Minibinder design against PTS sugar transporter subunit IIA

The target was PTS sugar transporter subunit IIA from Pediococcus acidilactici.

Target sequence: MVVSSAGVGASQLLAQRLEERFNNSLKVTRILDLATVMKTNLAEKMVVSTIPIYGLKQPVILVSPLLPPEDIQQINHAIISLTKNNHSNSFFNLLDPQLIQIDSVKKSYVTVLEEIVGSLTKQNILVNNPKILEMLVEREKMASTALNAVAIPHIAPNYVQKSAIALWLVPQGVQWLGNTVYVVIFLALTREQVAASREVYKILNRMVENTAFCQQLAQVATASKAMEHIQKFIQKEGD

Starting binder sequence: MSEKLRKQVQKLFREFLEYAEENGKIKLTEEEKEKIRAFIPSKFSLADFIILDIYAQGNMDAIRKFIQ

Predicted structure:
């Protein structure tokens, strides 16, 4: 991370506050003035600045020198985004924490699908079409997408506005027709992403084969913890 | 993928086709059924099923192209 500010003393104070607040997530590698930032090829992933900087390849987070709560939140979002990119696995990149739900209330598989479709429609991932839920339920009736402890509902690409994976964790289990499942993985994939998703399908295969992981994943208390468990699972190479 | 999972995926695809045919969503010739029987045991993975199933929800003729 590079820090840039209008004055040397202000830059050093900002860098100290950033390291105090984010010491597990960020290191301030350099403190540069605007002229030097514009002349230097930066290897750093992010720039935090109290002045506007244009024309850099890196994300520039414009902050007040005192780091009010909204600026802290902007930096946290940028860290999460950079961390996601550093893990390069397309499954993890498609997984959105806002689309991770821990569902501790016993529900039917139809209700779970309704909740997923509602969430994806609100996020502009699916088109707003009331027939989508009917299509998903009819598809499960043809041959349930449940395999072991996992259900993998999915939709035709013409209903998908942008690609995402939604994750519903059901600690008490949900009857997905012939199976009790604990993890529901909804695939909303554009036509291009369907063809480009070899790593997604590899991770799905590993999850279907690992019931113990799926049961542990379903026991997490928050979406953030779910992301941590999945990140560790993906980073473990299959032997 | 494990042999158990392979058999589960094969069963899933057969059930999908049977339901679709019984409900008039596709009509398969006996020749097409033979191609499916020959195709499924040797090469059909979870990825193949998901990809095919995603496209088939938009157009059931995608199944015919997949087995050709």
């Amino acid at each position: 991370m590079v820090v840039s500010s209008a004055g040397v003393g202000a830059s050093q104070l900002l860098a100290q506050r950033l390291e105090e607040r984010f010491n597990n997530s960020l290191k301030v590698t350099r403190i540069l003035d605007l002229a030097t930032v514009m002349k230097t090829n930066l290897a750093e992933k992010m720039v935090v600045s109290t002045i506007p900087i244009y024309g850099l390849k890196q994300p520039v987070i414009l902050v007040s020198p005192l780091l009010p709560p909204e600026d802290i939140q902007q930096i946290n979002h940028a860290i999460i985004s950079l961390t996601k990119n550093n893990h390069s696995n397309s499954f993890f990149n498609l997984l959105d924490p806002q689309l991770i739900q821990i569902d501790s209330v016993k529900k039917s598989y139809v209700t779970v699908l309704e909740e997923i479709v509602g969430s994806l429609t609100k996020q502009n991932i699916l088109v707003n079409n009331p027939k989508i839920l009917e299509m998903l339920v009819e598809r499960e009736k043809m041959a349930s997408t449940a395999l072991n402890a996992v259900a993998i509902p999915h939709i035709a690409p013409n209903y998908v506005q942008k690609s995402a994976i939604a994750l519903w964790l059901v600690p008490q289990g949900v009857q997905w027709l012939g199976n009790t499942v604990y993890v529901v993985i909804f695939l909303a994939l554009t036509r291009e992403q369907v063809a480009a998703s070899r790593e997604v399908y590899k991770i799905l295969n590993r999850m279907v084969e690992n019931t113990a992981f799926c049961q542990q994943l379903a026991q997490v208390a928050t979406a953030s913890k779910a992301m941590e468990h999945i990140q560790k699972f993906i980073q473990k190479e299959g032997d | 993928m494990s042999e158990k999972l392979r058999k589960q995926v094969q069963k899933l695809f057969r059930e999908f086709l049977e339901y679709a045919e019984e409900n008039g969503k596709i009509k398969l010739t006996e020749e097409e059924k033979e191609k499916i029987r020959a195709f499924i045991p040797s090469k059909f993975s979870l990825a193949d099923f998901i990809i095919l199933d995603i496209y088939a929800q938009g157009n059931m003729d995608a199944i015919r192209k997949f087995i050709q």

All structures and binding outcomes here were computed predictions, and none was checked by experiment.

1. The first candidate carried p.Ile51Val in binder helix 3, where Ile51 lay against target Val194 and Tyr201. Predicted affinity was essentially unchanged, and the starting design remained the reference, the best design so far. Valine kept both contacts, suggesting that isoleucine's extra carbon added little.

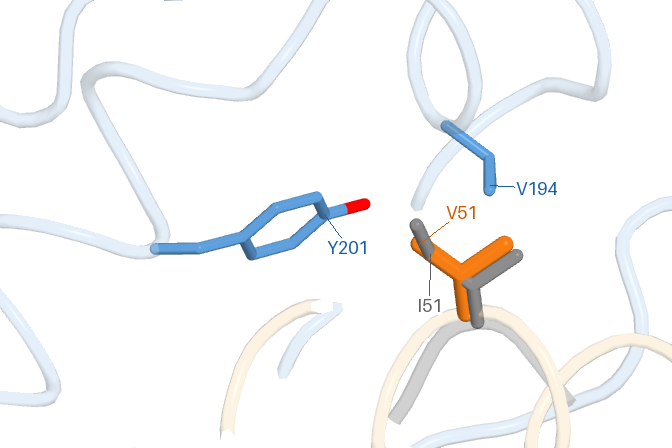
The p.Ile51Val edit, with the old side chain in gray, the new one in orange and target Val194 and Tyr201 in blue. These views use one predicted model apiece and draw its polar contacts as dashes; the discussion ignores those that don't recur across predictions.

2. The edit p.Ile54Arg replaced a helix 3 residue nestled among target His154, Pro157 and Val194. The candidate was predicted to bind far worse and was dropped. No reliable pose emerged, plausibly because this largely nonpolar patch could not accommodate a long, charged side chain.

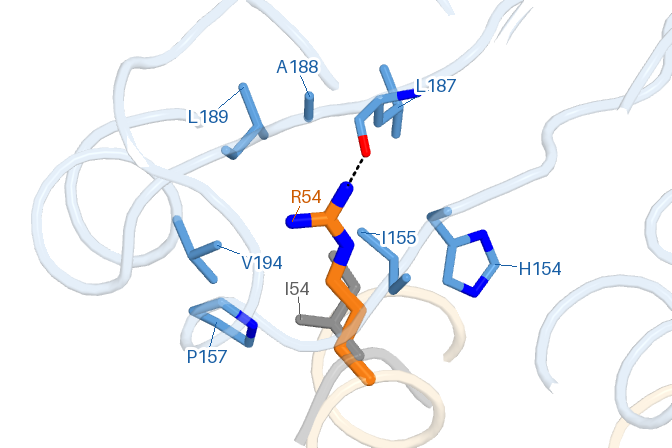
The p.Ile54Arg edit near target His154, Pro157, Leu189 and Val194.

3. In p.Tyr19Asp + p.Leu46His, the old tyrosine in helix 1 had touched target Lys141 and Met142, and the leucine in helix 3 had touched target Asn205. Predicted affinity was far lower, so the reference stood. The binder could not be placed with confidence. Both edits traded hydrophobic surface for polarity, and either could have been responsible.

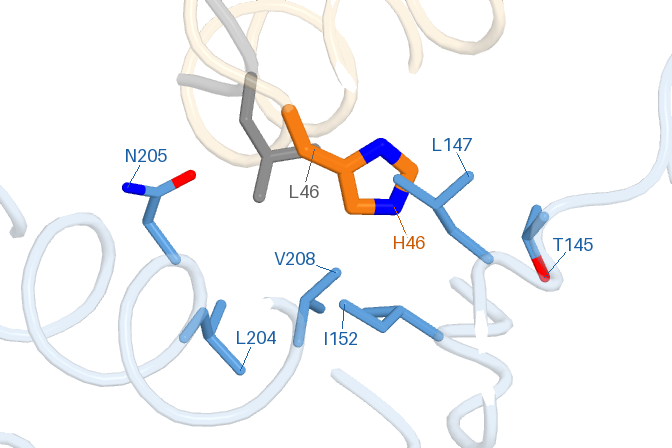
The p.Leu46His edit near target Leu147, Leu204 and Asn205.

4. Next came p.Leu12Ser + p.Ile54Gln. Leu12 in helix 1 had rested on target Ala143, and Ile54 on target His154, Pro157 and Val194. The pair performed about like the reference in silico and was not kept. Ser12 only grazed target Ala143 and Ser144, while Gln54 retained target His154, which binder Ile50 now also reached. Neutral glutamine appeared easier to accommodate than arginine.

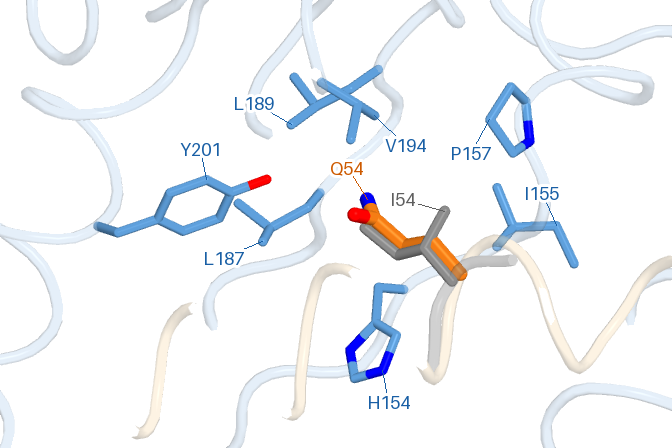
The p.Ile54Gln edit near target His154, Pro157 and Val194.

5. The candidate p.Lys25Arg + p.Ile51Leu altered a loop lysine that formed a salt bridge with target Glu138 and touched Met142, along with the isoleucine on target Val194 and Tyr201. It underperformed in silico and was set aside. There was no dependable pose to explain why. Charge and hydrophobicity were preserved, so side-chain shape at either position may have mattered.

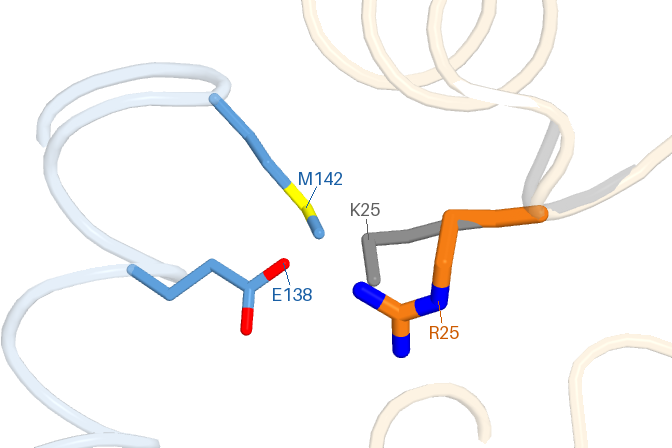
The p.Lys25Arg variant laid onto the earlier pose, beside target Glu138 and Met142.

6. With p.Leu12Val + p.Phe49Lys, the edits fell on the leucine touching target Ala143 and a helix 3 phenylalanine that brushed target Arg139. Binding was predicted to be much worse, and neither edit was retained. The modelled complex was uncertain. Lysine may have been repelled by target Arg139, though valine's poorer fit in helices could also have contributed.

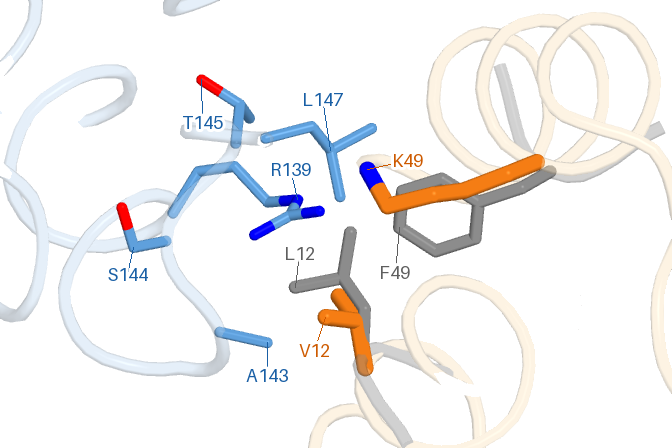
The p.Leu12Val + p.Phe49Lys variant laid onto the earlier pose, near target Arg139, Ala143 and Leu147.

7. Both edits of p.Leu46Phe + p.Asp53Thr lay in helix 3. Leu46 had touched target Asn205, while Asp53 had packed against target Arg139 and His154, with a salt bridge to the former and a hydrogen bond to the latter. Predicted affinity was higher, and this became the reference. Phe46 reached target Leu147 and Leu204 as well as Asn205. Thr53 lost the salt bridge but kept the Arg139 packing and His154 hydrogen bond, and binder Lys25 left target Met142. Added hydrophobic burial may have outweighed those losses, although neither edit was tested alone.

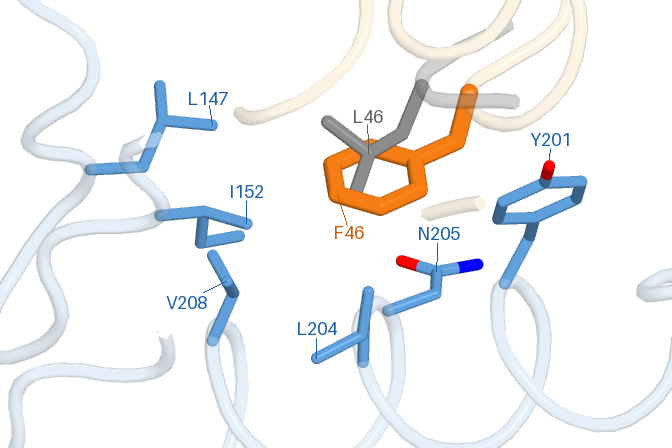
The p.Leu46Phe edit near target Leu147, Leu204 and Asn205.

8. The edit p.Pro41Ala replaced a helix 2 proline with no persistent target contact. It outperformed the reference in silico and was carried forward. Ala41 also stayed clear of the target, but binder Val9 gained contact with target Leu147. The benefit was probably indirect, since alanine can donate the helical backbone hydrogen bond that proline cannot.

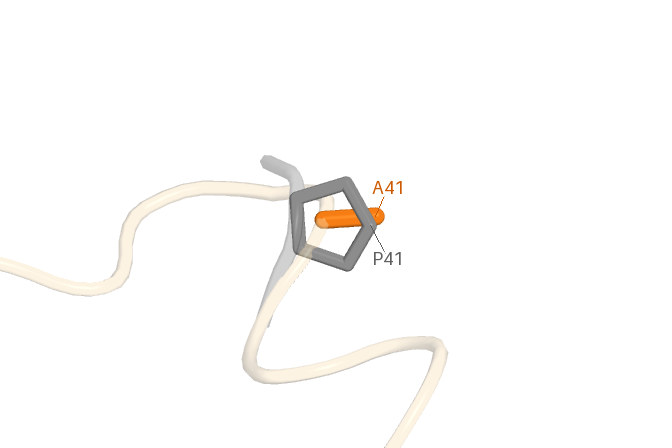
The p.Pro41Ala edit, with no target residue close enough to draw.

9. In p.Phe49Tyr + p.Phe66Tyr, hydroxyls were added to the ring that skimmed target Arg139 and to a helix 4 ring with no steady target partner. The candidate was predicted to bind better and became the reference. Tyr49 hydrogen-bonded to target Arg139, and binder Gln57 gained packing against target Ile155. The new bond was a plausible cause, as a hydroxyl can accept a hydrogen bond from arginine, but this pair did not isolate it.

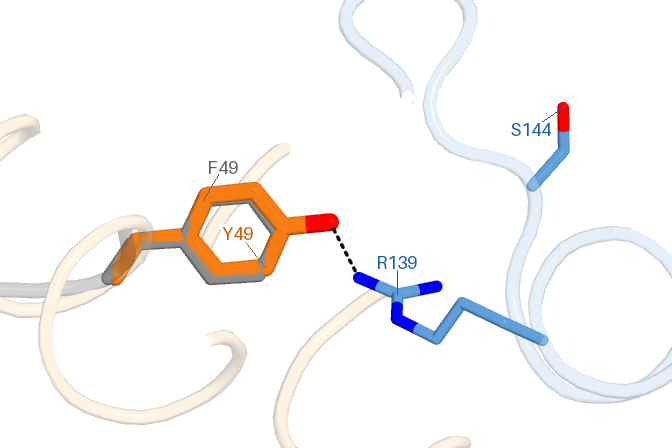
The p.Phe49Tyr edit near target Arg139 and Ser144, with the old binder laid onto the new pose.

10. The edit p.Val9Leu enlarged a helix 1 residue resting on target Leu147. Predicted affinity stayed about level, and valine was retained. Leu9 kept the contact and binder Phe46 reached target Val208, but binder Leu5 and Leu12 both lost target Leu147. The extra bulk seemed only to redistribute the packing.

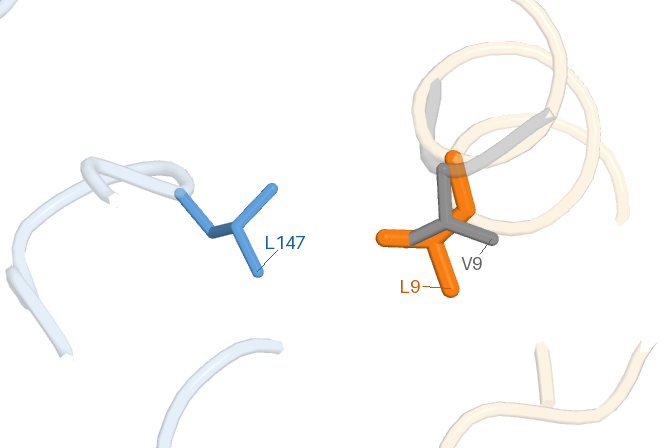
The p.Val9Leu edit beside target Leu147.

11. The candidate p.Phe46His changed the ring seated among target Leu147, Tyr201, Leu204 and Asn205. It underperformed by a wide margin in silico and was discarded. Of those partners, His46 kept only Leu147 and Leu204. Binder Tyr55 lost target Pro157, and binder Gln57 lost target Ile155 and Ala156. New hydrogen bonds from binder Tyr49 and Thr53 apparently could not offset a polar ring in a mostly hydrophobic pocket, a reading consistent with candidate 3.

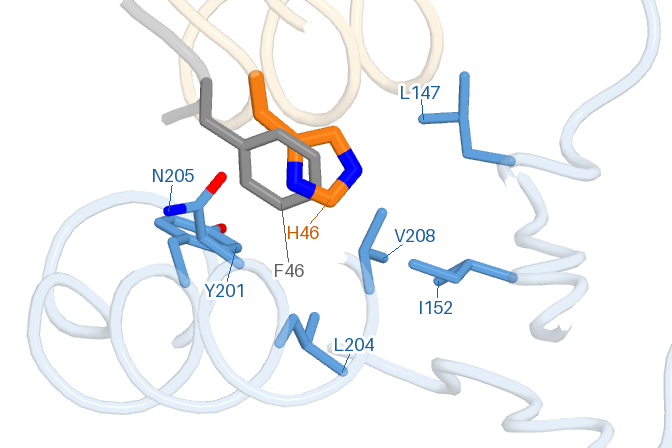
The p.Phe46His edit near target Leu147, Tyr201, Leu204 and Asn205.

12. Before p.Glu15Trp + p.Ile51Lys + p.Gln57Arg, Glu15 in helix 1 had lightly touched target Met142 and Ala143, and Ile51 had covered target Val194 and Tyr201. Gln57 in helix 3 had packed against target Ile155 and Ala156 and hydrogen-bonded to the target backbone at His154 and Ala156. Predicted affinity was lower, leaving the reference in place. Trp15 found no lasting partner, and Lys51 kept the old contacts. Arg57 turned to target Arg139, the Met135 backbone and a salt bridge with Glu138. Losing glutamine's bonds or placing charge on a nonpolar patch could each explain the decline.

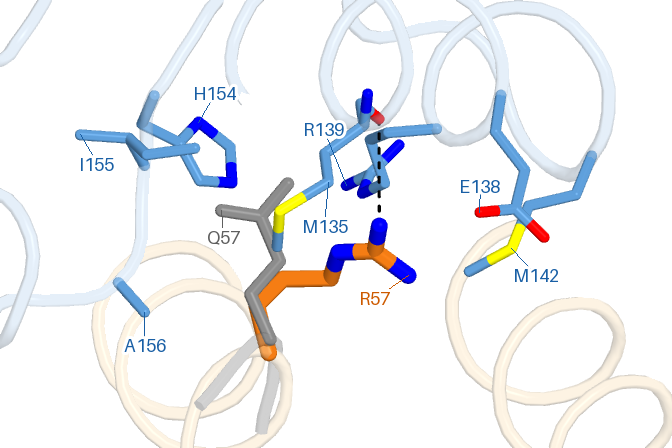
The p.Gln57Arg edit near target Met135, Glu138, Arg139, His154 and Ala156.

13. The edit p.Gln68Glu added negative charge at the binder's C-terminal residue, which had no stable target contact. Predicted binding was much the same, and the edit was not adopted. Glu68 likewise found no partner, probably lying too far away to matter.

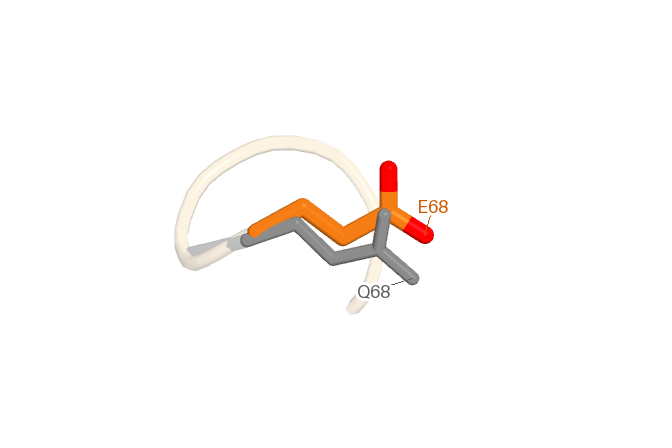
The p.Gln68Glu edit, with no target residue within drawing range.

14. In helix 4, p.Lys65Arg replaced another residue without a regular target partner. The candidate roughly matched the reference in silico and did not replace it. Arg65 kept the charge and made no steady contact, which likely explained the result.

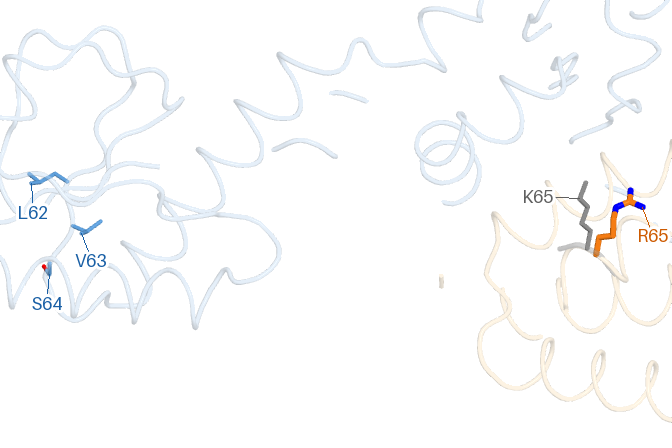
The p.Lys65Arg edit with target Leu62, Val63 and Ser64.

15. The candidate p.Leu12Lys + p.Phe46Leu + p.Ile50Leu spanned helices 1 and 3. Leu12 had touched target Ala143 and Leu147, Phe46 target Leu147, Tyr201, Leu204 and Asn205, and Ile50 target Tyr201. It was predicted to bind better and became the reference. Lys12 lay along target Ser144 and Leu147 and hydrogen-bonded to the Ser144 and Ala146 backbone. Leu50 added target Ile152, while Leu46 kept only target Leu204 and Asn205. Lysine plausibly suited this loop, with a stem for packing and an amine for backbone carbonyls, but the edits' contributions could not be separated.

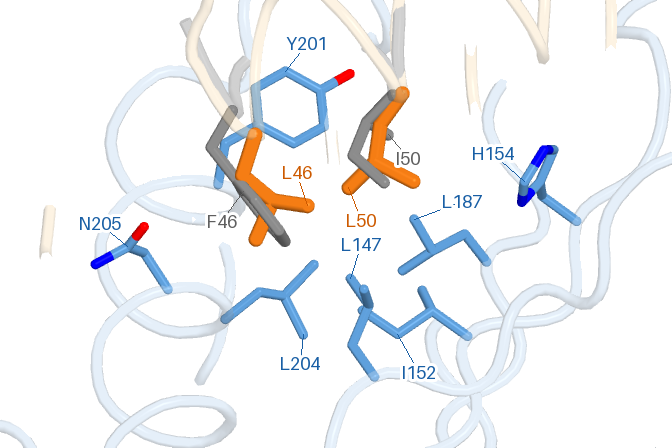
The p.Phe46Leu + p.Ile50Leu edits near target Ile152, Tyr201, Leu204 and Asn205.

16. The edit p.Tyr66Phe removed the hydroxyl from a helix 4 residue with no sustained target contact. Predicted affinity hardly moved, so tyrosine stayed. Phe66 remained unengaged, while binder Tyr19 gained packing with target Lys141 and binder Gln57 lost it with target Ala156. The hydroxyl looked dispensable, pointing to Tyr49 as the likelier contributor in candidate 9.

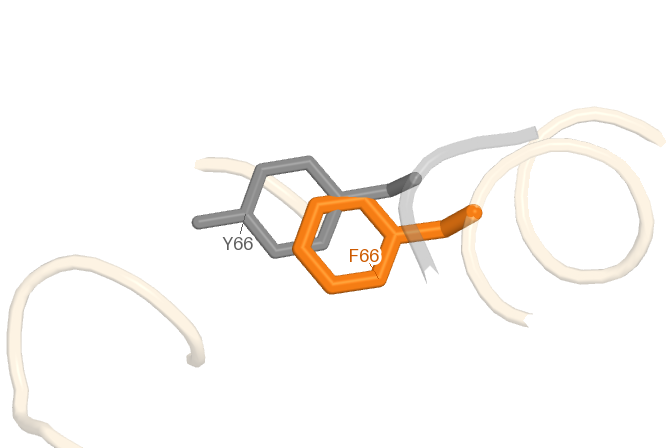
The p.Tyr66Phe edit, with no target residue near enough to show.

17. In p.Ala47Glu + p.Ile51Val + p.Tyr66Phe, Ala47 of helix 3 had touched target Tyr201, Ile51 had touched target Val194 and Tyr201, and Tyr66 had lacked a partner. The candidate was about even with the reference in silico and was not kept. Glu47 and Val51 held the old contacts and added target Tyr54, while Phe66 reached target Pro52 and Leu62. Binder Gln57 lost its hold on target Ala156, perhaps cancelling any gain.

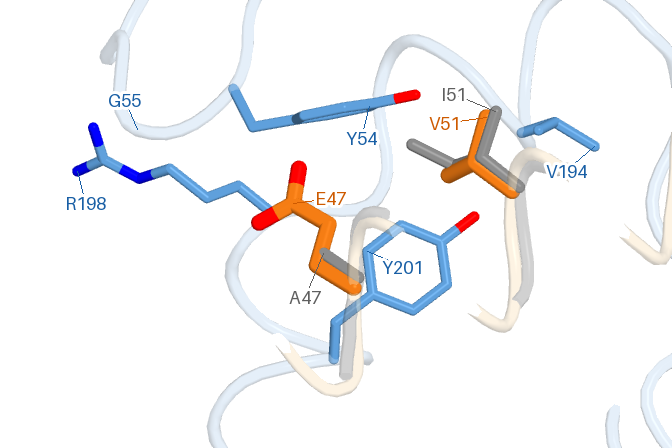
The p.Ala47Glu + p.Ile51Val edits near target Tyr54, Val194 and Tyr201, with the old binder laid onto the new pose.

The best design overall was candidate 15, predicted to bind far better than the start, with a confidently modelled interface. Its net edits were p.Leu12Lys + p.Pro41Ala + p.Phe49Tyr + p.Ile50Leu + p.Asp53Thr + p.Phe66Tyr.

Final binder sequence: MSEKLRKQVQKKFREFLEYAEENGKIKLTEEEKEKIRAFIASKFSLADYLILTIYAQGNMDAIRKYIQ

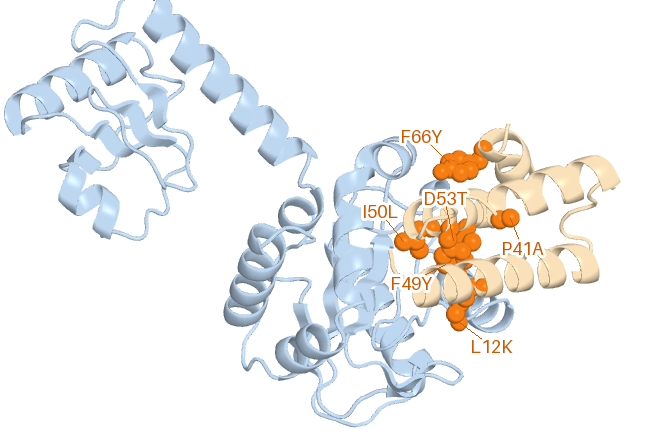
The whole final complex, with the target in pale blue, the binder in pale orange and side chains that differ from the start as orange spheres.

The predictions favored a hydrophobic face on binder helix 3. That meant leucine or phenylalanine at 46 against target Leu204 and Asn205, aliphatic residues at 50, 51 and 54 over target Ile152, Pro157, Val194 and Tyr201, and tyrosine at 55 beside target Arg191. Alongside it they favored neutral hydrogen-bonding residues: Tyr49 for target Arg139, Thr53 for target His154 and Gln57 for the nearby target backbone. In helix 1, binder Leu5, Val9 and Lys12 engaged the target loop around Leu147, while binder Phe16 and Tyr19 covered target Met142. Away from the interface, alanine was preferred to proline at binder position 41.

The clearest binder residues to avoid, by these predictions, were histidine at 46 and arginine at 54. Trp15, Asp19, Arg25, Val12, Lys49, Leu51, Lys51 and Arg57 appeared only in combinations that underperformed in silico, so the case against each was less certain.